A minibinder against an MmcQ-like protein

The starting design is a 66-residue minibinder that rests on its target, an MmcQ-like protein from Alteromonadales, mainly through an N-terminal loop and its second helix.

Target sequence: MNYEELKAYLLAKPFATLDFPFGDDVSVFKVKNKMFALVGTRNNVMMINLKCDPDEAAALCDIYSAITPGYHMDKKHWISLYFDGSVADSETMRLIDNSFNLVISKLSKKEQLSIRLLNHVT

Starting design: QPEDSFAITYEEFIELMREKNYQYGQLLAAAEAAGDEEELENLKDQFEDYQVIALEMYLEYLRRQQ

In the loop, binder Phe6 sits among target Val26, Leu38, Gly40, Met47, Tyr71 and His72. Binder Leu16, from the first helix, joins Tyr50, Ile53 and Met57, from the second, around target Phe22, while binder Asp45 and Asp49 form salt bridges with target Lys34. These structures, like every gain, loss and neutral result below, are computational estimates rather than measurements. Each candidate is made from, and compared with, the best design so far, called the parent sequence.

The first candidate changes binder Asp4 to Asn and Phe6 to Trp. Asp4 lies against target Arg42 and hydrogen-bonds to the backbone of Asn43 and Asn44, while Phe6 fills the pocket just described. As a result of these substitutions, much predicted affinity is lost. No reliable pose emerges, so the contacts cannot say which is responsible.

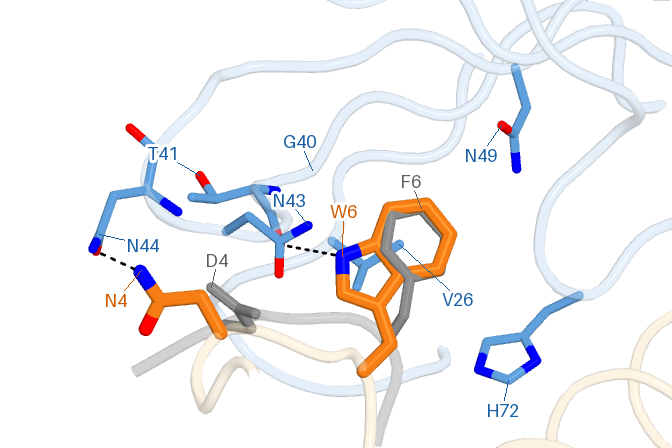
Phe6 to Trp and Asp4 to Asn near target Val26, Asn43, Asn44 and His72, with old side chains gray, new ones orange and target residues blue. Only one of the repeated predictions is pictured each time, with dashes for its possible hydrogen bonds; the description keeps to bonds found in a majority of the models.

Next, Phe6 to Trp is paired with Ile53 to Phe, at a helical position touching target Phe22, Met35 and Met73. Carrying both, the binder is predicted to bind less well than the parent sequence. Its placement is uncertain. A rigid ring may crowd the space that fits isoleucine, though that substitution is not isolated.

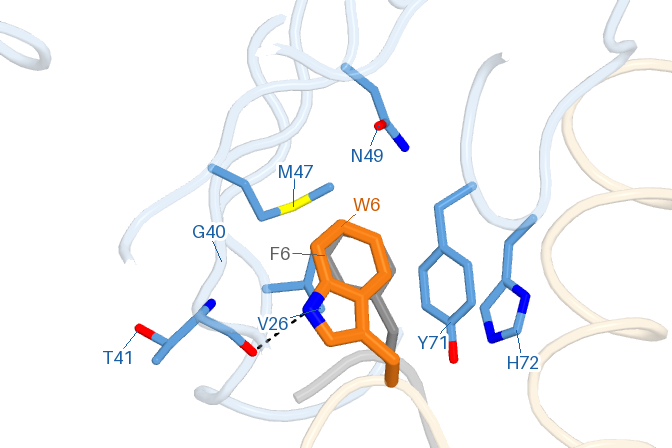
Phe6 to Trp among target Val26, Met47, Tyr71 and His72.

On the second helix, Asp45 to Glu lengthens a partner of target Lys34, and Glu60 to Asp shortens a side chain that hydrogen-bonds to target Tyr71. Were the binder to take on both, the expected result would be a loss of binding. Glu45 keeps the salt bridge, and Asp60 bonds to target Tyr71 and His72. However, position 45 no longer rests against Lys34, binder Asp49 leaves target Met35, and binder Asp4 loses its bond to target Asn44, which together may outweigh the gains.

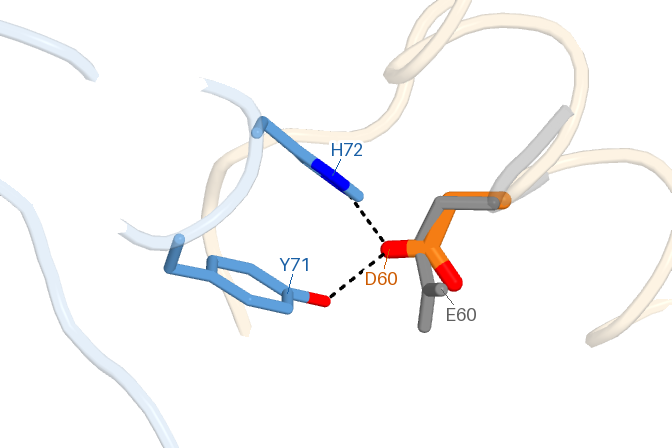
Glu60 to Asp beside target Tyr71 and His72.

The binder is then altered by Asp4 to Val, in the loop beside target Arg42, and Asp49 to Arg, on the helix against target Lys34 and Met35. Its modeled grip is thereby greatly loosened, with no dependable pose. Valine cannot make side-chain hydrogen bonds, and arginine would face a lysine of like charge, so either could contribute.

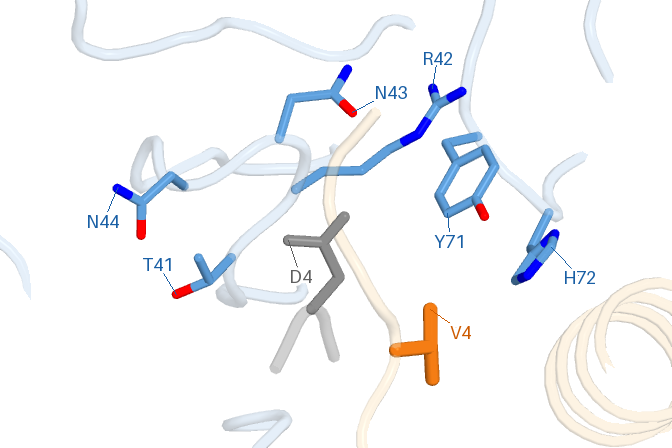
Asp4 to Val, overlaid on the parent pose, near target Arg42, Asn43 and Asn44.

Another candidate combines Phe6 to Trp, in the loop's pocket, with Ile53 to Thr, facing target Phe22, Met35 and Met73. The pair probably impairs binding, according to the prediction, and the complex is poorly defined. Threonine is smaller and more polar than isoleucine and may cover that nonpolar patch less well.

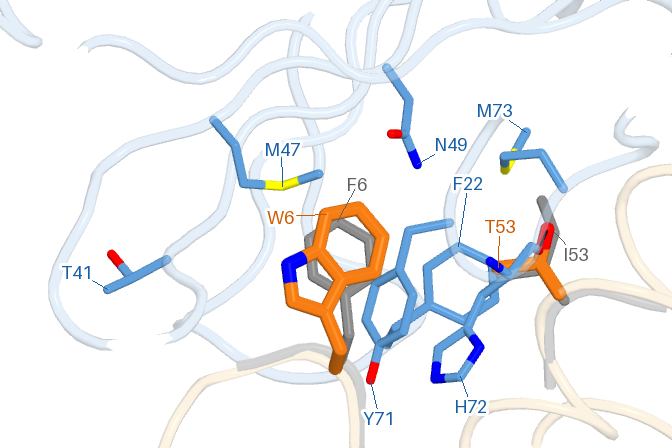
Phe6 to Trp and Ile53 to Thr with target Phe22, Met47, His72 and Met73.

Within the loop, Asp4 to Asn is tried with Ile8 to Met. Asp4 bonds to the target backbone at Asn43 and Asn44, and Ile8 only grazes target Phe22. The modeled complex suggests that this pair greatly tightens binding, and it becomes the parent sequence. Met8 now lies against Phe22, Asn4 hydrogen-bonds to target Tyr71, and the backbone of binder Glu3 pairs with that of target Asn43 and Asn44. Methionine's longer reach and the rearranged loop are both plausible causes.

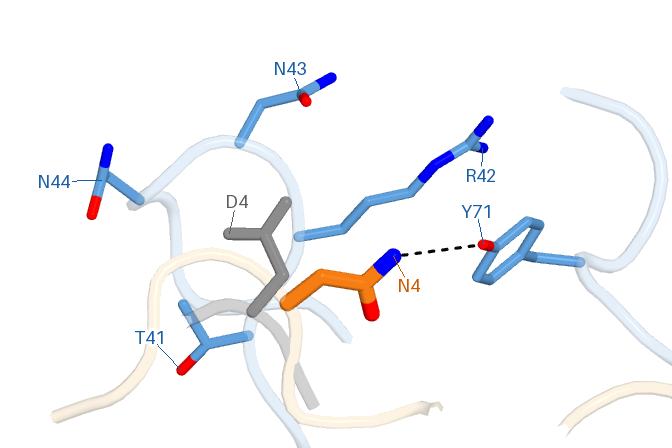
Asp4 to Asn near target Arg42, Asn43, Asn44 and Tyr71.

Binder Tyr22 to Ala removes a first-helix ring with no persistent target contact, while Glu56 to Asn changes a residue resting on target His72. With these substitutions, predicted affinity is lost. Asn56 stays on His72 and adds a bond to its backbone, but binder Asn4 trades target Tyr71 for the backbone of Asn43. The cost might lie in that shift or within the binder's own fold; the contacts do not settle it.

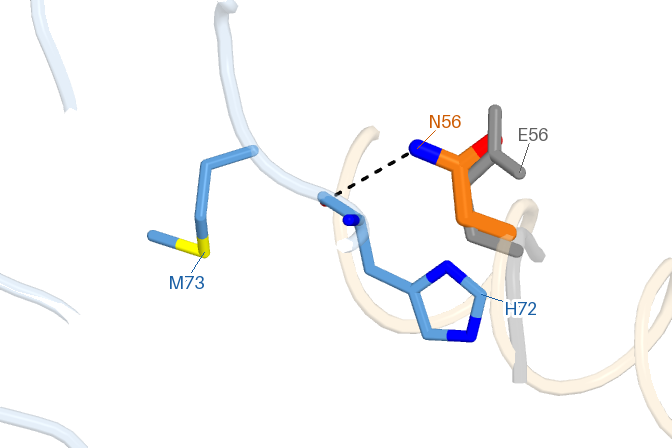
Glu56 to Asn beside target His72 and Met73.

Glu3 to Arg comes with Ala54 to Glu. Glu3 runs backbone to backbone with target Asn43 and Asn44, and Ala54 lies at the fringe of target Phe22. So altered, the binder is severely impaired in predicted binding and has no clear placement. A carboxylate near the aromatic patch may be costly, as may the charge reversal in the loop.

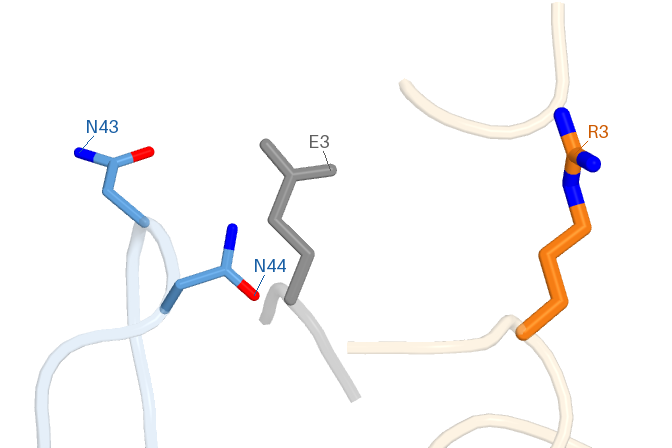
Glu3 to Arg, overlaid on the parent pose, beside target Asn43 and Asn44.

Gln1 to Pro changes the binder's tip, which brushes target Asp25 and Thr41, and Glu56 to Pro changes a helical contact with target His72. Were both adopted, the computed result would be a large loss of binding. No trustworthy pose is found. Proline lacks the amide hydrogen a helix needs, making position 56 the likelier cause.

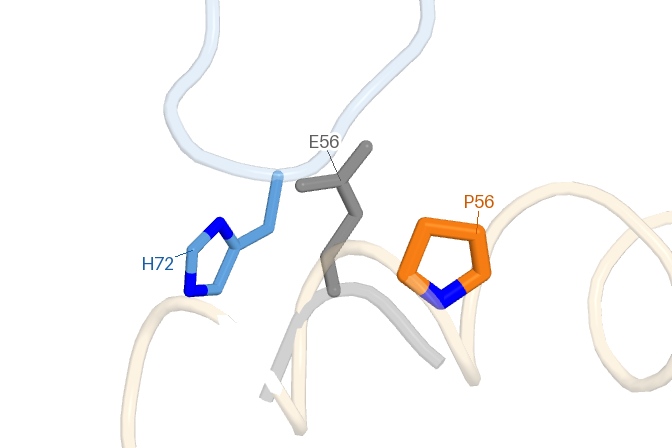
Glu56 to Pro, overlaid on the parent pose, beside target His72.

The binder is next altered by Phe6 to Met alone, where the ring touches target Val26, Gly40, Met47, Tyr71 and His72. Its predicted grip is sharply loosened. Methionine keeps the backbone bond to His72 and reaches target Leu38, but gives up Val26 and Gly40, and binder Asn4 loses its bond to Tyr71. The pocket seems to want a broad aromatic face that a slim, flexible chain cannot supply.

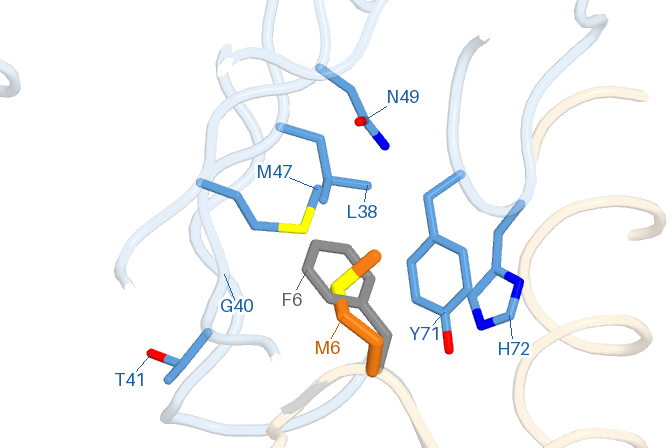
Phe6 to Met among target Leu38, Gly40, Met47, Tyr71 and His72.

Asp49 to Met and Ile53 to Thr change neighboring helical turns that both touch target Met35, with Ile53 also meeting target Phe22 and Met73. Together they are predicted to impair binding heavily, leaving the pose unresolved. Threonine may again thin the nonpolar contact, while methionine removes a negative charge near target Lys34.

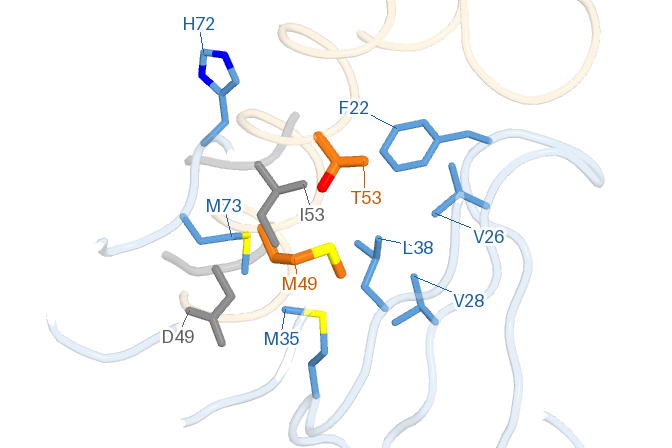
Ile53 to Thr and Asp49 to Met with target Phe22, Met35, Leu38 and Met73.

Phe6 to Trp is now made by itself, in the pocket between target Val26, Met47 and His72. The modeled complex suggests tighter binding, and the substitution is carried forward. Trp6 keeps the phenylalanine's contacts, reaches target Leu38 and hydrogen-bonds to the backbone of target Thr41, although binder Glu3 lets go of target Asn43. The indole probably helps by offering both more surface and an NH donor. The earlier losses with tryptophan may therefore reflect its accompanying substitutions or the different parent sequence, which lacked Met8.

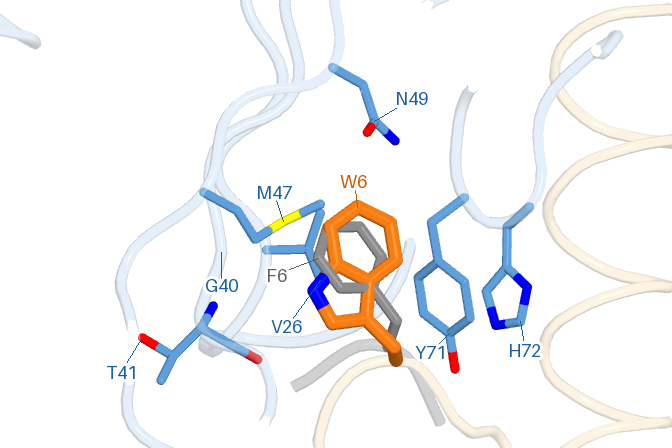
Phe6 to Trp among target Val26, Gly40, Thr41, Met47 and His72.

Binder Asn42 to Leu, at a position skimming target Lys106, Ser108 and Glu111, is combined with Glu56 to Asn, against target His72. Predicted affinity is essentially neither gained nor lost, and the parent sequence stays. Leu42 meets target Leu107 and Asn56 bonds to the backbone of His72, but these additions either count for little or are offset.

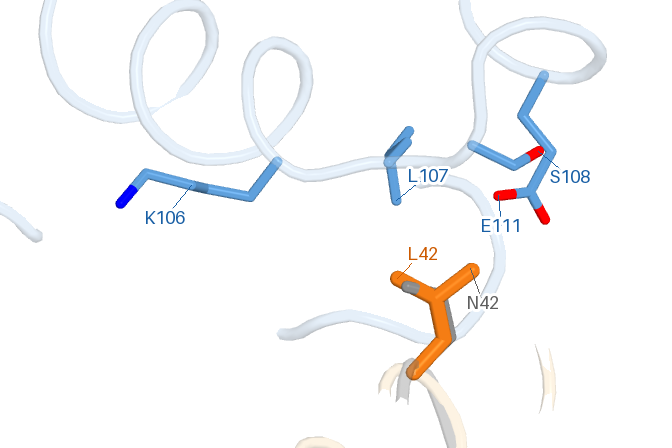
Asn42 to Leu near target Lys106, Leu107, Ser108 and Glu111.

Gln1 to Asn is paired with Tyr50 to Trp. Gln1 has no lasting contact here, whereas Tyr50 nestles against target Pro21, Phe22 and Met35 and hydrogen-bonds to Lys30. Carrying the pair, the binder is much weaker in predicted binding and cannot be placed with confidence. Position 50 is the natural suspect, since tryptophan is bulkier and lacks the hydroxyl.

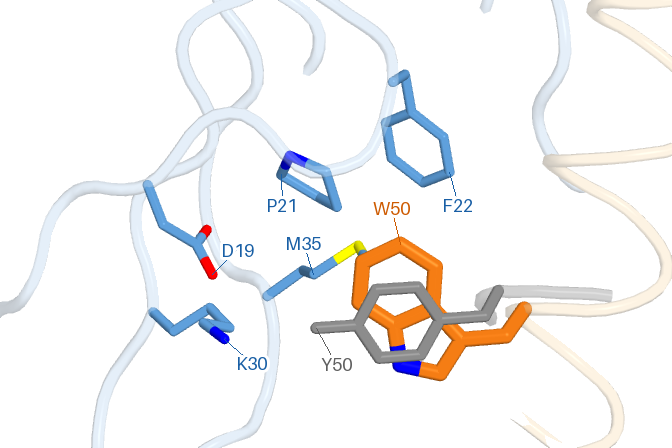
Tyr50 to Trp, overlaid on the parent pose, among target Pro21, Phe22, Lys30 and Met35.

Asn4 to Asp restores the original residue at a position now only glancing target Asp25, and Gln46 to Arg changes a helical contact with target Asn33. Taking on both would bring a steep loss of computed binding, with no settled pose. Arginine may be repelled by target Lys32 and Lys34, and aspartate by Asp25, but their effects cannot be separated.

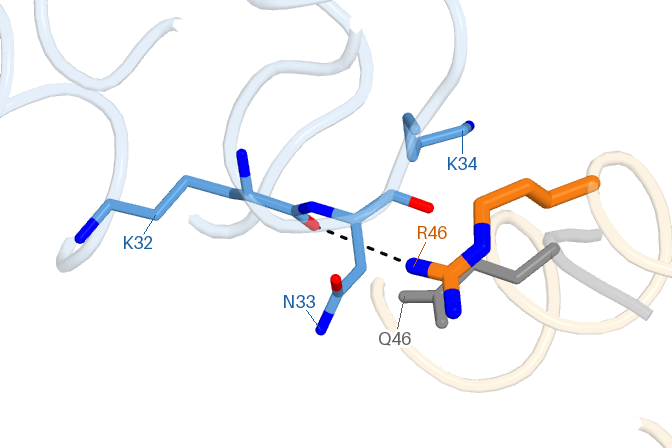
Gln46 to Arg near target Lys32, Asn33 and Lys34.

The binder is altered by Tyr10 to Glu, on the first helix without a stable target contact, and Val52 to Glu, on the second at the edge of target His72. Its modeled grip is thereby tightened, and both enter the parent sequence. Neither glutamate holds a steady contact with the target, so the contacts do not explain the gain. A longer-range effect of charge is one possibility.

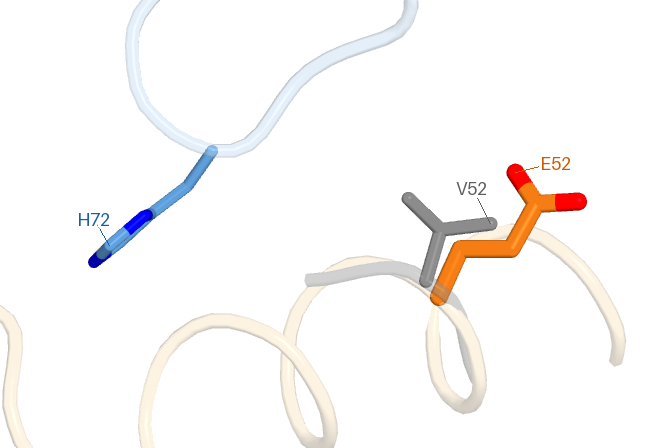
Val52 to Glu near target His72.

Met57 to Ala and Glu60 to Asp shorten helical side chains resting on target Phe22 and His72, respectively. They are expected to impair binding greatly. Ala57 no longer reaches Phe22, and although Asp60 hydrogen-bonds to target Tyr71 and His72, binder Trp6 loses its backbone bond to His72. Uncovering Phe22 is a likely cost, but Asp60 also appeared in an earlier losing pair and may share the blame.

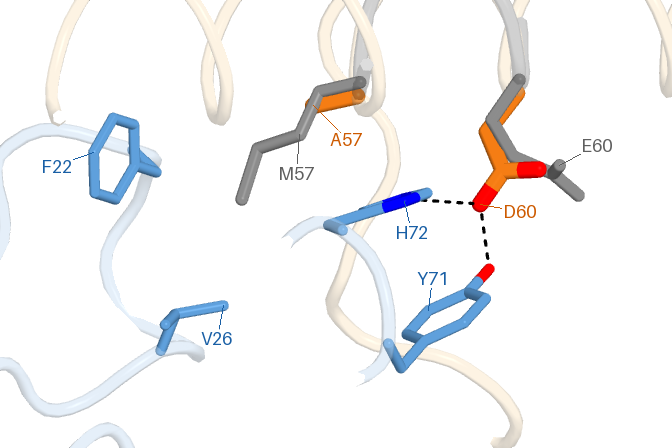
Glu60 to Asp and Met57 to Ala with target Phe22, Val26, Tyr71 and His72.

Glu3 to Asp changes a loop residue now only loosely near target Thr41, Arg42 and Asn43, and Ile53 to Lys changes the contact with target Phe22, Met35 and Met73. Modeling suggests far looser binding and yields no convincing complex. Burying a charge among those nonpolar side chains is the more probable cause.

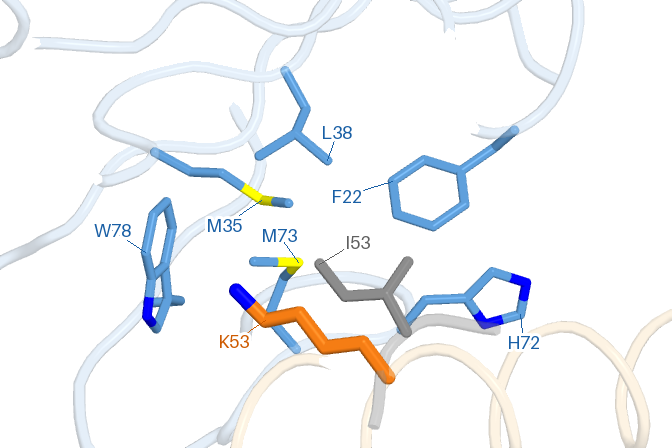
Ile53 to Lys, overlaid on the parent pose, among target Phe22, Met35, Leu38 and Met73.

Ile53 to Phe and Met57 to Glu replace helical neighbors that both lean on target Phe22. As a result, a great deal of predicted affinity is lost, and the pose is indeterminate. Crowding at position 53 and a charge beside the target's ring could each be responsible.

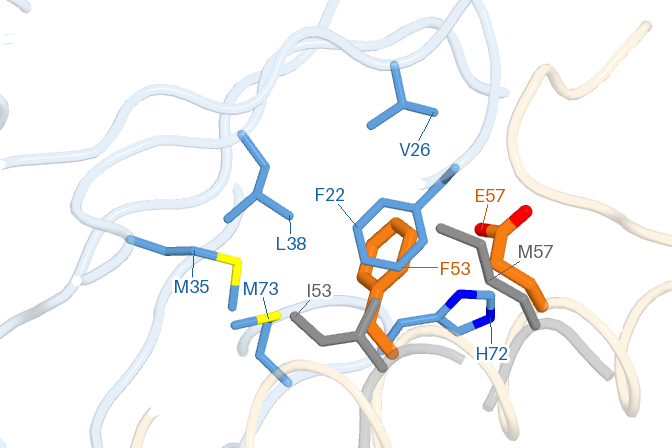
Ile53 to Phe and Met57 to Glu with target Phe22, Val26, Met35 and Met73.

The best design overall carries Asp4 to Asn, Phe6 to Trp, Ile8 to Met, Tyr10 to Glu and Val52 to Glu. It is predicted to bind far better than the starting design, through a confidently modeled interface.

Final design: QPENSWAMTEEEFIELMREKNYQYGQLLAAAEAAGDEEELENLKDQFEDYQEIALEMYLEYLRRQQ

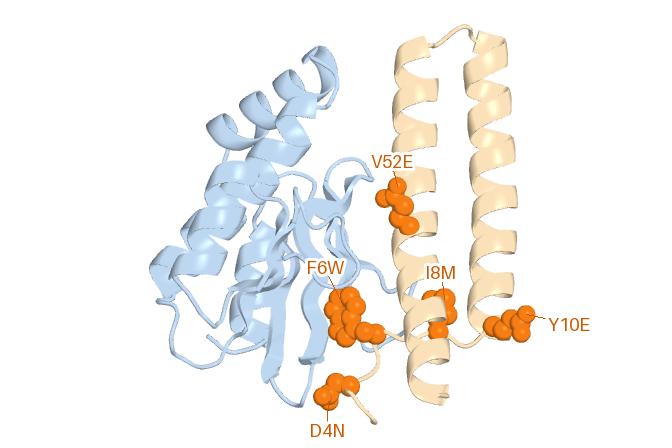
The whole final complex, with the target pale blue, the binder pale orange and side chains that differ from the start as orange spheres.

The predictions favor a large aromatic residue at binder position 6, in the pocket formed by target Val26, Gly40, Met47, Tyr71 and His72. This is the only position tested in isolation: with Asn4 and Met8 present, tryptophan, which also bonds to the backbone of target Thr41, outdoes phenylalanine, and methionine falls far behind. Asn4 and Met8 are favored as a pair. In the final complex, the first bonds to the target backbone at Asn43 and Asn44, and the second helps cover target Phe22.

Along the helices, the predictions favor keeping binder Leu16, Tyr50, Ile53 and Met57 over the nonpolar surface around target Phe22, with the tyrosine bonded to target Lys30. They also favor keeping binder Asp45 and Asp49 opposite target Lys34, and binder Glu56 and Glu60 beside target His72. Glutamates at binder positions 10 and 52 help jointly, without steady target contact. The things to avoid, all inferred from paired substitutions, are charged or polar replacements around target Phe22, bulkier rings at binder positions 50 and 53, shorter side chains at 57 and 60, positive charge facing target Lys34, and proline within the second helix.